An arginine near the C-terminus of the target stood at the centre of the site, where a valine, a tyrosine and a glutamate of the antibody's light chain converged on it. The target was an antitoxin Xre/MbcA/ParS-like toxin-binding domain-containing protein from Bacteroidota, and the binder was an Fv. All structures and binding changes here were predicted by computation, and none was observed experimentally.

Target sequence: MIKLEQYYPGDEEWTAFSTLYRSMPQLAVLTELKNRFLDESLVYVIVGIVGDAALAWAERKIPALDHLRPVDCVGNTGLERRLKTMLMRMG

Starting design: VH: EVQLVQSGAEVKKPGASVKVSCKASGYTFTDYVMHWVRQAPGQGLEWIGYIRPGTGYPTYRRKFQGRVTMTADTSTSTVYMELSSLRSEDTAVYYCARGPSIDGTTWALDYWGQGTLVTVSS VL: DVQVTQSPSSLSASVGDRVTITCRSSQSSRNRVGYNDLSWYLHKPGKAPQLLIYEVSNRASGVPDRFSGSGSGTDFTLTISSLQPEDFATYYCQQARIGSATFGQGTKVEIK

In silico complex, binder last:
Amino acid sequence: MIKLEQYYPGDEEWTAFSTLYRSMPQLAVLTELKNRFLDESLVYVIVGIVGDAALAWAERKIPALDHLRPVDCVGNTGLERRLKTMLMRMG
Amino acid sequence: EVQLVQSGAEVKKPGASVKVSCKASGYTFTDYVMHWVRQAPGQGLEWIGYIRPGTGYPTYRRKFQGRVTMTADTSTSTVYMELSSLRSEDTAVYYCARGPSIDGTTWALDYWGQGTLVTVSS
Amino acid sequence: DVQVTQSPSSLSASVGDRVTITCRSSQSSRNRVGYNDLSWYLHKPGKAPQLLIYEVSNRASGVPDRFSGSGSGTDFTLTISSLQPEDFATYYCQQARIGSATFGQGTKVEIK
């Protein structure tokens, strides 16, 4: 069993990764996701990987997150690292 | 059941373009990345790039940058790969292959199309 | 910039033999999050490639347990514990990273 947060490479690596997504086209869904996630870098990455379905995706129970929803990771450093680790593996 | 069905064989002259299609069924099309891989006669597998159908954004291997264009049509669940300025060394079987999902699954290229032979000859 | 080299290029073996194929990358195969996104494929003429192993050591669905993968860092191994008639094929490793998915040159396994 893999605990993804154990593989989190650190904030510098996350920042470098997420910067790749800040220049991507802005979708209307971006504004609503900013209301759901405190960390804007997560929003840019989620929109860049998932696209228009990002709002629905953020409410889905995700197997790689041990069946948590992406929105359930907000406000918990370990769970946010789990989510970031998953995204860095996807993107 | 997951299926990837590609368009038929093509014969082209040097300098032309070819557009190969890959129609997906049996899964949520926009949830998975789609890769393109080719094999020239007597050669190994060569990765070309991938597209995220959910965003429409492609990523190309540097070797093909400027000659390849990948697009996705979500209404028909079809991915296209167009290769321009064809040369004889582009003669190959071209495969589409399904990559990882947005659910963070770790499957590499788990389902492959049947292949499309593209022959470039004068 | 990442190069992936398989060895041997070809080998001859008999049914029942243990076969070992190696895959070496010019850089560590771990992606930015420490996972090793290395996979193995089987390819027969006239057929599409078939996924055998993903993430170094996990067998894909329906793949017999005679196939196993191991390794870390830059060195990876596919092992066929007892070669069967249907296993004569060309085998490829693939190292995947964001923006890059490089196949090895292939290893052809032939009947002795």

Numbering ran sequentially along each chain. Each round was built on, and compared with, the best design so far, called the parent.

In round 1, heavy-chain Thr55 to Tyr with heavy-chain Asp103 to Lys was predicted to be strongly unfavorable for binding. Thr55, in CDR-H2, had grazed the target from Val47 to Gly51, and Asp103, in CDR-H3, had formed a salt bridge with target Arg60. The variant could not be placed reliably. Crowding by the ring and repulsion of the lysine were both plausible, but the pair did not separate them.

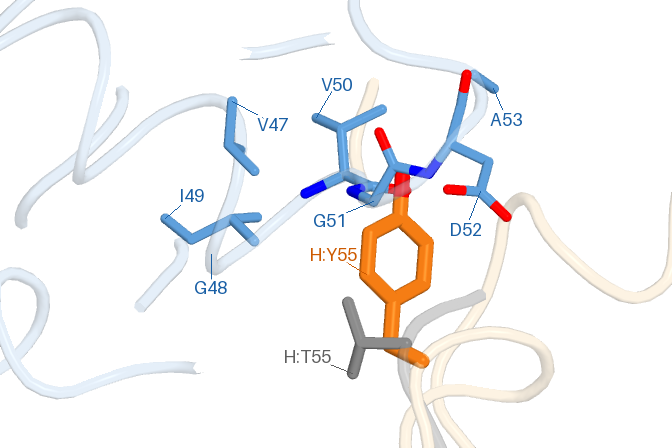
Heavy-chain Thr55 to Tyr, overlaid on the parent's pose beside target Val47 to Ala53, with the old side chain gray, the new one orange and the target blue. Here and below, any dashes link polar atoms that lie close in one sampled model; the text follows the consensus of the predictions, so the two can differ.

Round 2 changed light-chain Val33 to Phe, and predicted affinity was neither gained nor lost. This CDR-L1 valine had rested against target Pro9, Thr85, Met88 and Arg89; the ring kept Met88 and reached Glu13 and Phe17 instead. Heavy-chain Thr105 and Trp107 picked up packing while heavy-chain Asp103 lost its salt bridge, apparently an even trade. The parent was kept.

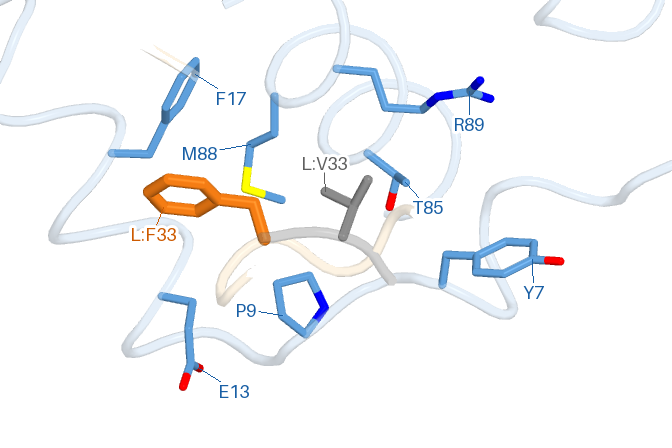
Light-chain Val33 to Phe among target Pro9, Glu13, Phe17, Met88 and Arg89.

When light-chain Tyr35 to Asp went into the binder in round 3, computed affinity held. The tyrosine had lain against target Tyr7 and Arg89, whereas the short aspartate made no lasting contact. Light-chain Ile98 shifted from target Gly91 to Met88. The ring's packing seemed dispensable or compensated here, but the mutation was not carried forward.

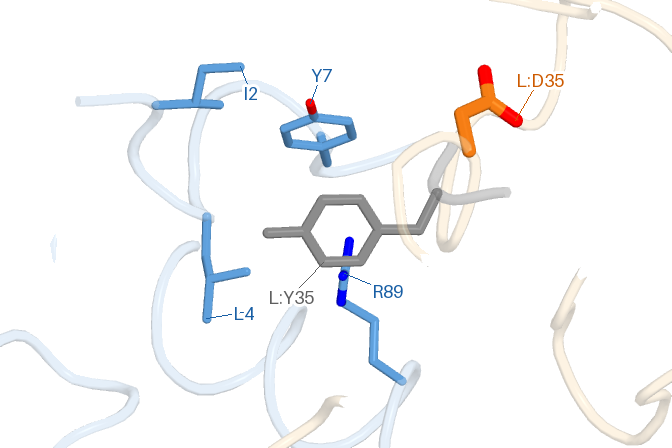
Light-chain Tyr35 to Asp near target Tyr7 and Arg89.

Round 4 altered the binder by heavy-chain Asp103 to Arg and light-chain Tyr35 to Leu. Its modelled grip loosened, and both were dropped. Leucine preserved the packing with target Tyr7 and Arg89. The new arginine lay against target Arg60, replacing a salt bridge with neighbouring positive charges. That repulsion was the likelier cause, though it was not tested alone.

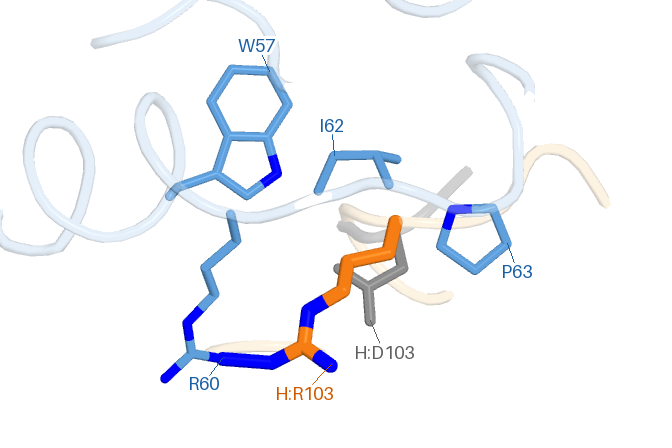
Heavy-chain Asp103 to Arg with target Trp57, Arg60, Ile62 and Pro63.

Heavy-chain Tyr57 to Leu, in round 5, was neutral for predicted binding. The CDR-H2 ring had covered target Met24 and Pro25, while leucine only brushed Gly48. Gains elsewhere may have compensated: heavy-chain Tyr50 hydrogen-bonded to the backbone of target Gly91, and heavy-chain Thr105 and Trp107 met target Pro63 and Arg89, respectively. The parent stayed.

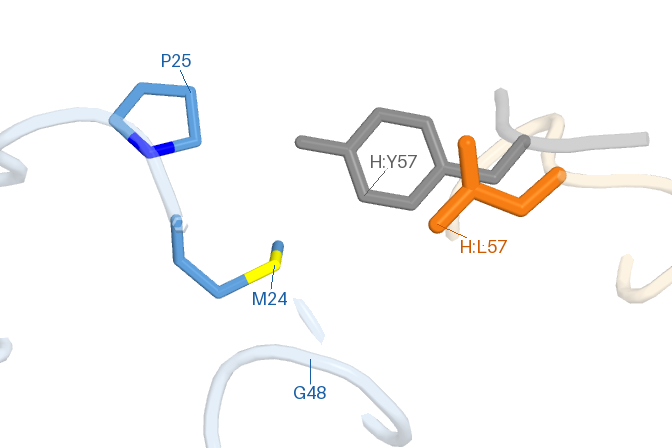
Heavy-chain Tyr57 to Leu beside target Met24, Pro25 and Gly48.

As a result of heavy-chain Gly104 to Glu in round 6, predicted affinity was gained. Glycine had skimmed target Ala64, Met86 and Met90, and glutamate only skimmed Met90. Light-chain Ile98 gained packing with target Met88, while heavy-chain Asp31 lost its salt bridge to target Arg60. These contacts did not explain the gain, although replacing a flexible glycine might have steadied CDR-H3. This variant became the parent.

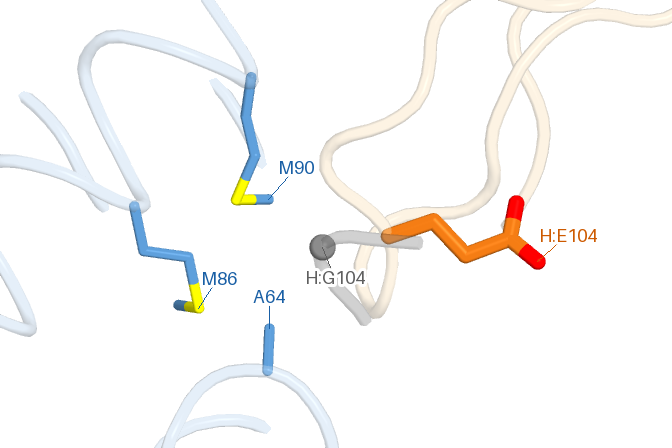
Heavy-chain Gly104 to Glu near target Ala64, Met86 and Met90.

When round 7 introduced heavy-chain Thr106 to Tyr and light-chain Tyr35 to Arg, expected affinity fell. Thr106 had been in marginal contact with target Arg89, and its replacement found no stable partner. Arg35 packed against target Arg89 and hydrogen-bonded to its backbone, but gave up target Ile2 and Tyr7. Lost packing or poorly accommodated bulk could have been responsible, and neither mutation was kept.

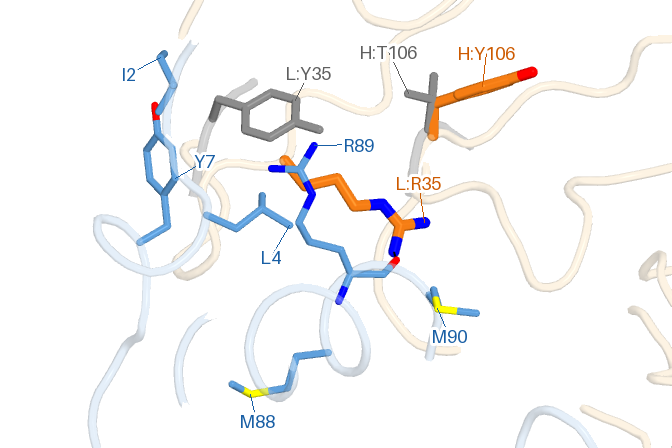
Light-chain Tyr35 to Arg and heavy-chain Thr106 to Tyr around target Ile2, Tyr7 and Arg89.

Round 8 brought heavy-chain Arg52 to Tyr and heavy-chain Gly54 to Ala. The modelled grip loosened greatly, and the parent was retained. Arg52 had leaned on target Ile49 and hydrogen-bonded to the Met90 backbone, while Gly54 had just reached target Val50 and Gly51. No dependable complex emerged. A rigid ring probably could not reproduce arginine's bond, though the added methyl might also have interfered.

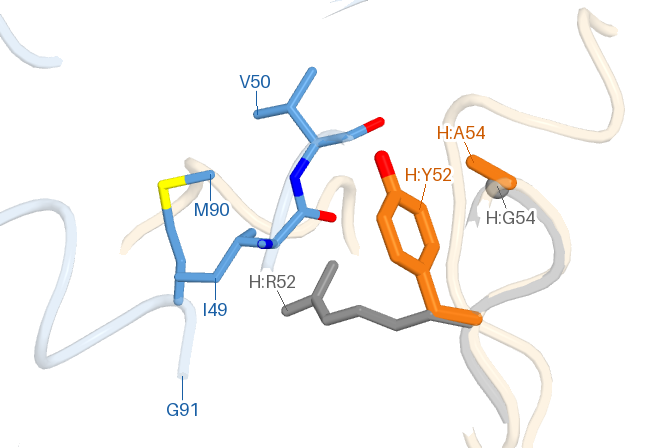
Heavy-chain Arg52 to Tyr and Gly54 to Ala, overlaid on the parent's pose by target Ile49, Val50, Met90 and Gly91.

In round 9, heavy-chain Ile102 to Tyr was computed to be highly unfavorable for binding and was discarded. Isoleucine had nestled against target Val50 and Trp57. Tyrosine kept the main-chain hydrogen bond to Trp57 but no longer packed against it, lying on target Ile49, Val50 and Met90 and bonding to the Ile49 backbone. Heavy-chain Asp103 also lost a hydrogen bond to target Trp57. A snug aliphatic fit beside that tryptophan seemed worth more than the new contacts.

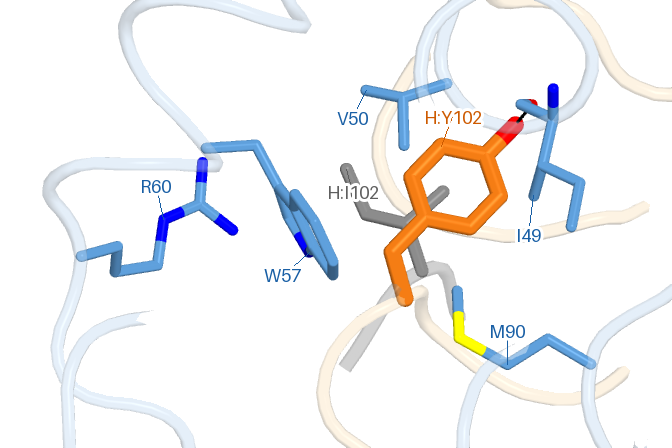
Heavy-chain Ile102 to Tyr among target Ile49, Val50, Trp57 and Met90.

Round 10 made heavy-chain Thr55 to Tyr alone, and much predicted affinity was lost. Again there was no trustworthy pose, and the parent stood. The tyrosine was thus sufficient for a large loss without the charge reversal of round 1. Threonine's closeness to the target's Val47 to Gly51 stretch suggested too little room for a ring.

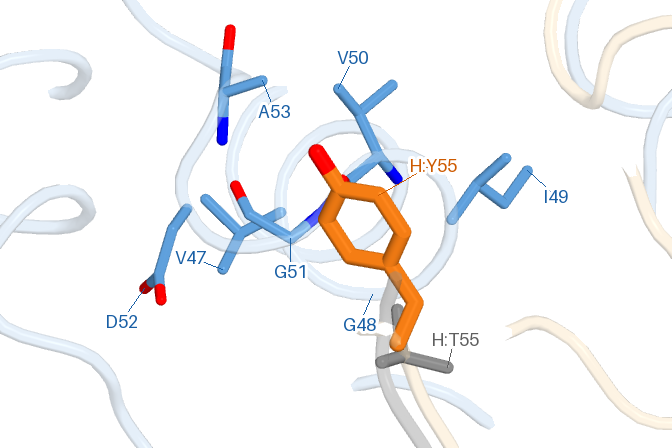
Heavy-chain Thr55 to Tyr, superimposed on the parent's pose along target Val47 to Ala53.

With heavy-chain Thr55 to Asp and light-chain Gly34 to Ala in round 11, computed affinity fell sharply. Thr55 had bordered that same stretch, and Gly34 had lightly touched target Tyr7. The variant's placement was uncertain, and it was set aside. A carboxylate would plausibly sit badly among nonpolar side chains and backbone carbonyls, but the alanine could not be ruled out.

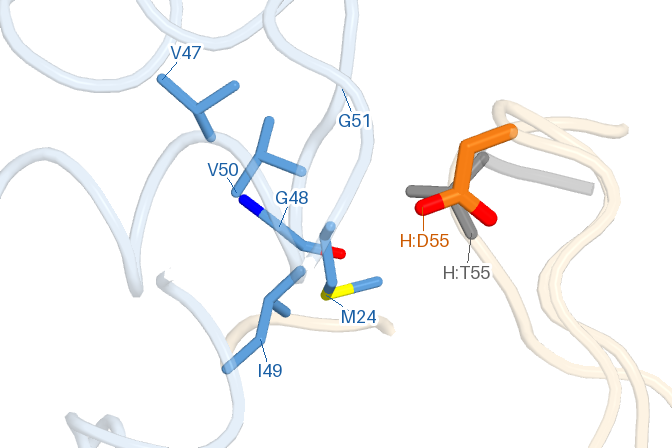
Heavy-chain Thr55 to Asp, overlaid on the parent's pose near target Met24 and Val47 to Gly51.

Round 12 altered the binder by heavy-chain Arg52 to Ile and light-chain Tyr35 to Pro. Its predicted grip was greatly weakened, with no reliable bound arrangement, and neither was retained. Isoleucine could not supply the side-chain hydrogen bond to target Met90. Proline removed the ring that had met target Ile2, Tyr7 and Arg89, and may have distorted CDR-L1. Their shares of the loss were unresolved.

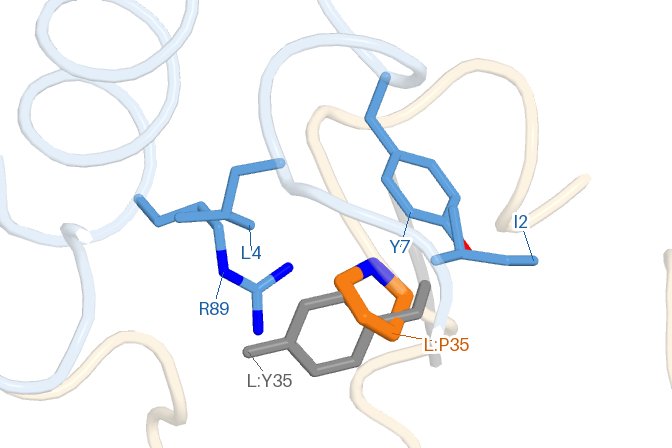
Light-chain Tyr35 to Pro with target Ile2, Leu4, Tyr7 and Arg89.

Heavy-chain Arg52 to Asn, alone in round 13, was very unfavorable for modelled binding and was rejected. No convincing pose remained to inspect. Asparagine could donate hydrogen bonds, but was presumably too short to lie along target Ile49 and reach the Met90 backbone, and it lacked the positive charge. This agreed with both earlier replacements of Arg52.

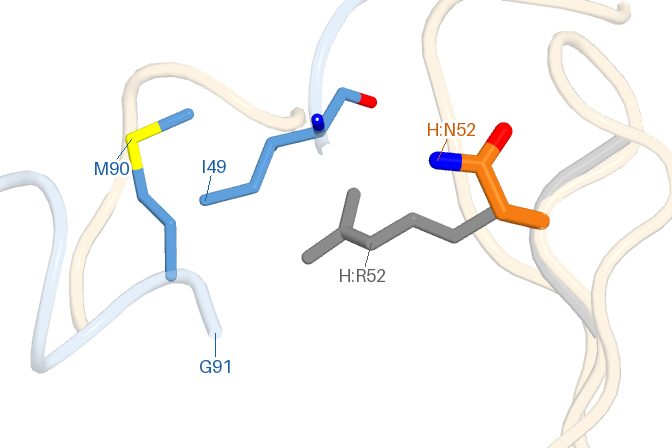
Heavy-chain Arg52 to Asn, laid onto the parent's pose beside target Ile49, Met90 and Gly91.

As a result of light-chain Tyr35 to Glu in round 14, predicted affinity was lost, so tyrosine stayed. Glutamate kept the packing with target Tyr7 and Arg89 and added a salt bridge to Arg89, and heavy-chain Asp31 regained its bridge to target Arg60. Contact with target Ile2 disappeared, as did that between light-chain Ile98 and target Met88. The contacts gave no clear explanation, especially as aspartate had been tolerated in the earlier parent.

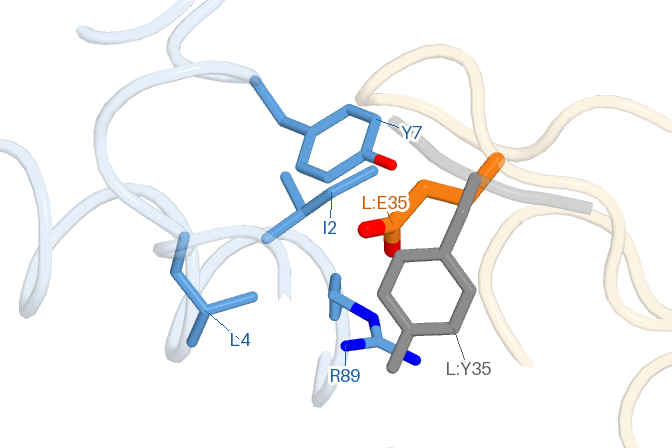
Light-chain Tyr35 to Glu near target Ile2, Tyr7 and Arg89.

When heavy-chain Tyr57 to Arg and light-chain Gly34 to Phe went in for round 15, expected affinity rose. Arg57 left target Met24 to lie against Tyr21 and hydrogen-bond to the Leu20 backbone, a job suited to its long stem and polar tip. Phe34 rested on target Arg89, whereas glycine had only grazed Tyr7. Light-chain Arg30 took over a salt bridge to target Glu13 from light-chain Arg32, which bonded to the target's Gln6 backbone. Heavy-chain Asp103 lost its bond to target Trp57, and heavy-chain Trp107 its packing with target Met90. Neither mutation could be credited alone, and both entered the parent.

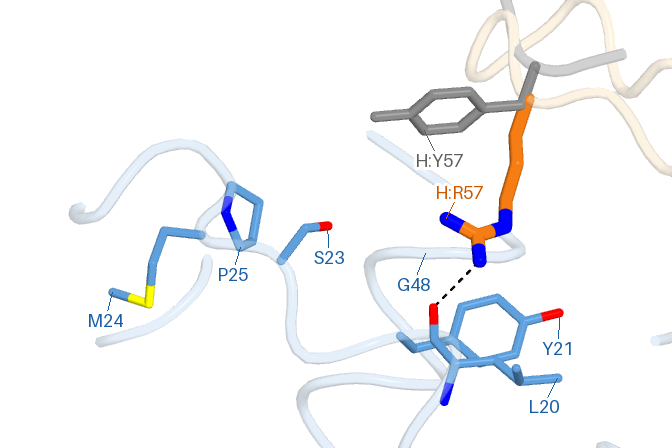
Heavy-chain Tyr57 to Arg beside target Leu20, Tyr21 and Met24.

Round 16 changed light-chain Phe34 to Arg and light-chain Ala96 to Lys. The modelled grip tightened, and both were kept. Arg34 retained only a glancing contact with target Arg89. In CDR-L3, Ala96 had lacked a steady partner, but lysine hydrogen-bonded to the backbone of Gly91, the target's terminal residue. Heavy-chain Trp107 regained target Met90, while heavy-chain Tyr50 lost its bond to target Gly91 and the new interactions of light-chain Arg30 and Arg32 lapsed. The lysine's reach was a plausible source of the gain, but was not isolated.

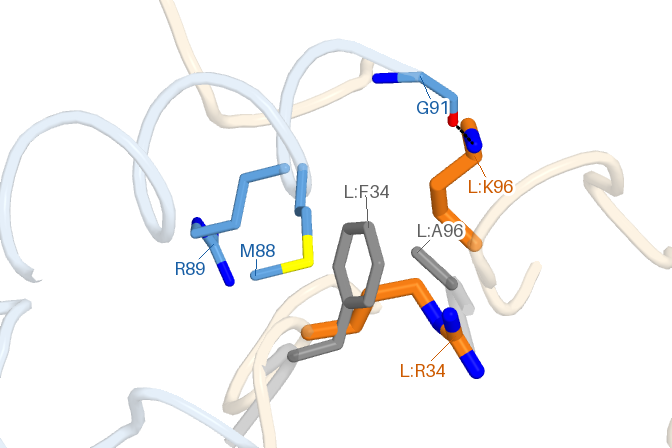
Light-chain Phe34 to Arg and Ala96 to Lys around target Met88, Arg89 and Gly91.

The round 16 variant was the best of the series, with a confidently modelled interface and far better predicted binding than the start. It carried heavy-chain Tyr57 to Arg and Gly104 to Glu, and light-chain Gly34 to Arg and Ala96 to Lys.

Final design: VH: EVQLVQSGAEVKKPGASVKVSCKASGYTFTDYVMHWVRQAPGQGLEWIGYIRPGTGRPTYRRKFQGRVTMTADTSTSTVYMELSSLRSEDTAVYYCARGPSIDETTWALDYWGQGTLVTVSS VL: DVQVTQSPSSLSASVGDRVTITCRSSQSSRNRVRYNDLSWYLHKPGKAPQLLIYEVSNRASGVPDRFSGSGSGTDFTLTISSLQPEDFATYYCQQKRIGSATFGQGTKVEIK

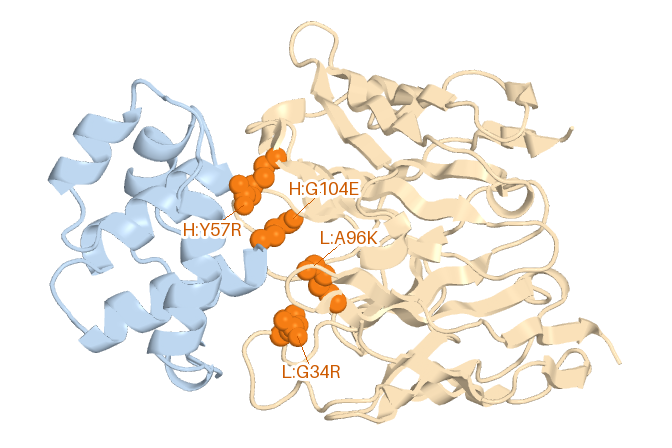
The whole final complex, with the target pale blue, the binder pale orange and side chains that differ from the start as orange spheres.

The predictions favored a binder that hydrogen-bonded to the target's exposed backbone, especially at its C-terminus. There, heavy-chain Arg52 reached target Met90, heavy-chain Trp107 reached target Arg89, and light-chain Lys96 and Gly99 reached target Gly91. Heavy-chain Arg57 did likewise at target Leu20. Among the long, positively charged donors, Arg52 had the firmest support, since Arg57 and Lys96 each arrived with another mutation.

They also favored a branched aliphatic residue at heavy-chain 102 against target Val50 and Trp57, a small neutral threonine at heavy-chain 55 beside target Gly48 and Ile49, and probably an acid at heavy-chain 103 facing target Arg60. Glutamate was preferred to glycine at heavy-chain 104, for unclear reasons. Light-chain Val33, Tyr35 and Ile98 covered the patch formed by target Tyr7, Pro9, Phe17, Met88 and Arg89, with some latitude at positions 33 and 35. The changes to avoid were aromatic bulk at heavy-chain 55 or 102, replacement of heavy-chain Arg52 and, less certainly, a positive charge opposite target Arg60. An added salt bridge to target Arg89 was no guarantee of better predicted binding.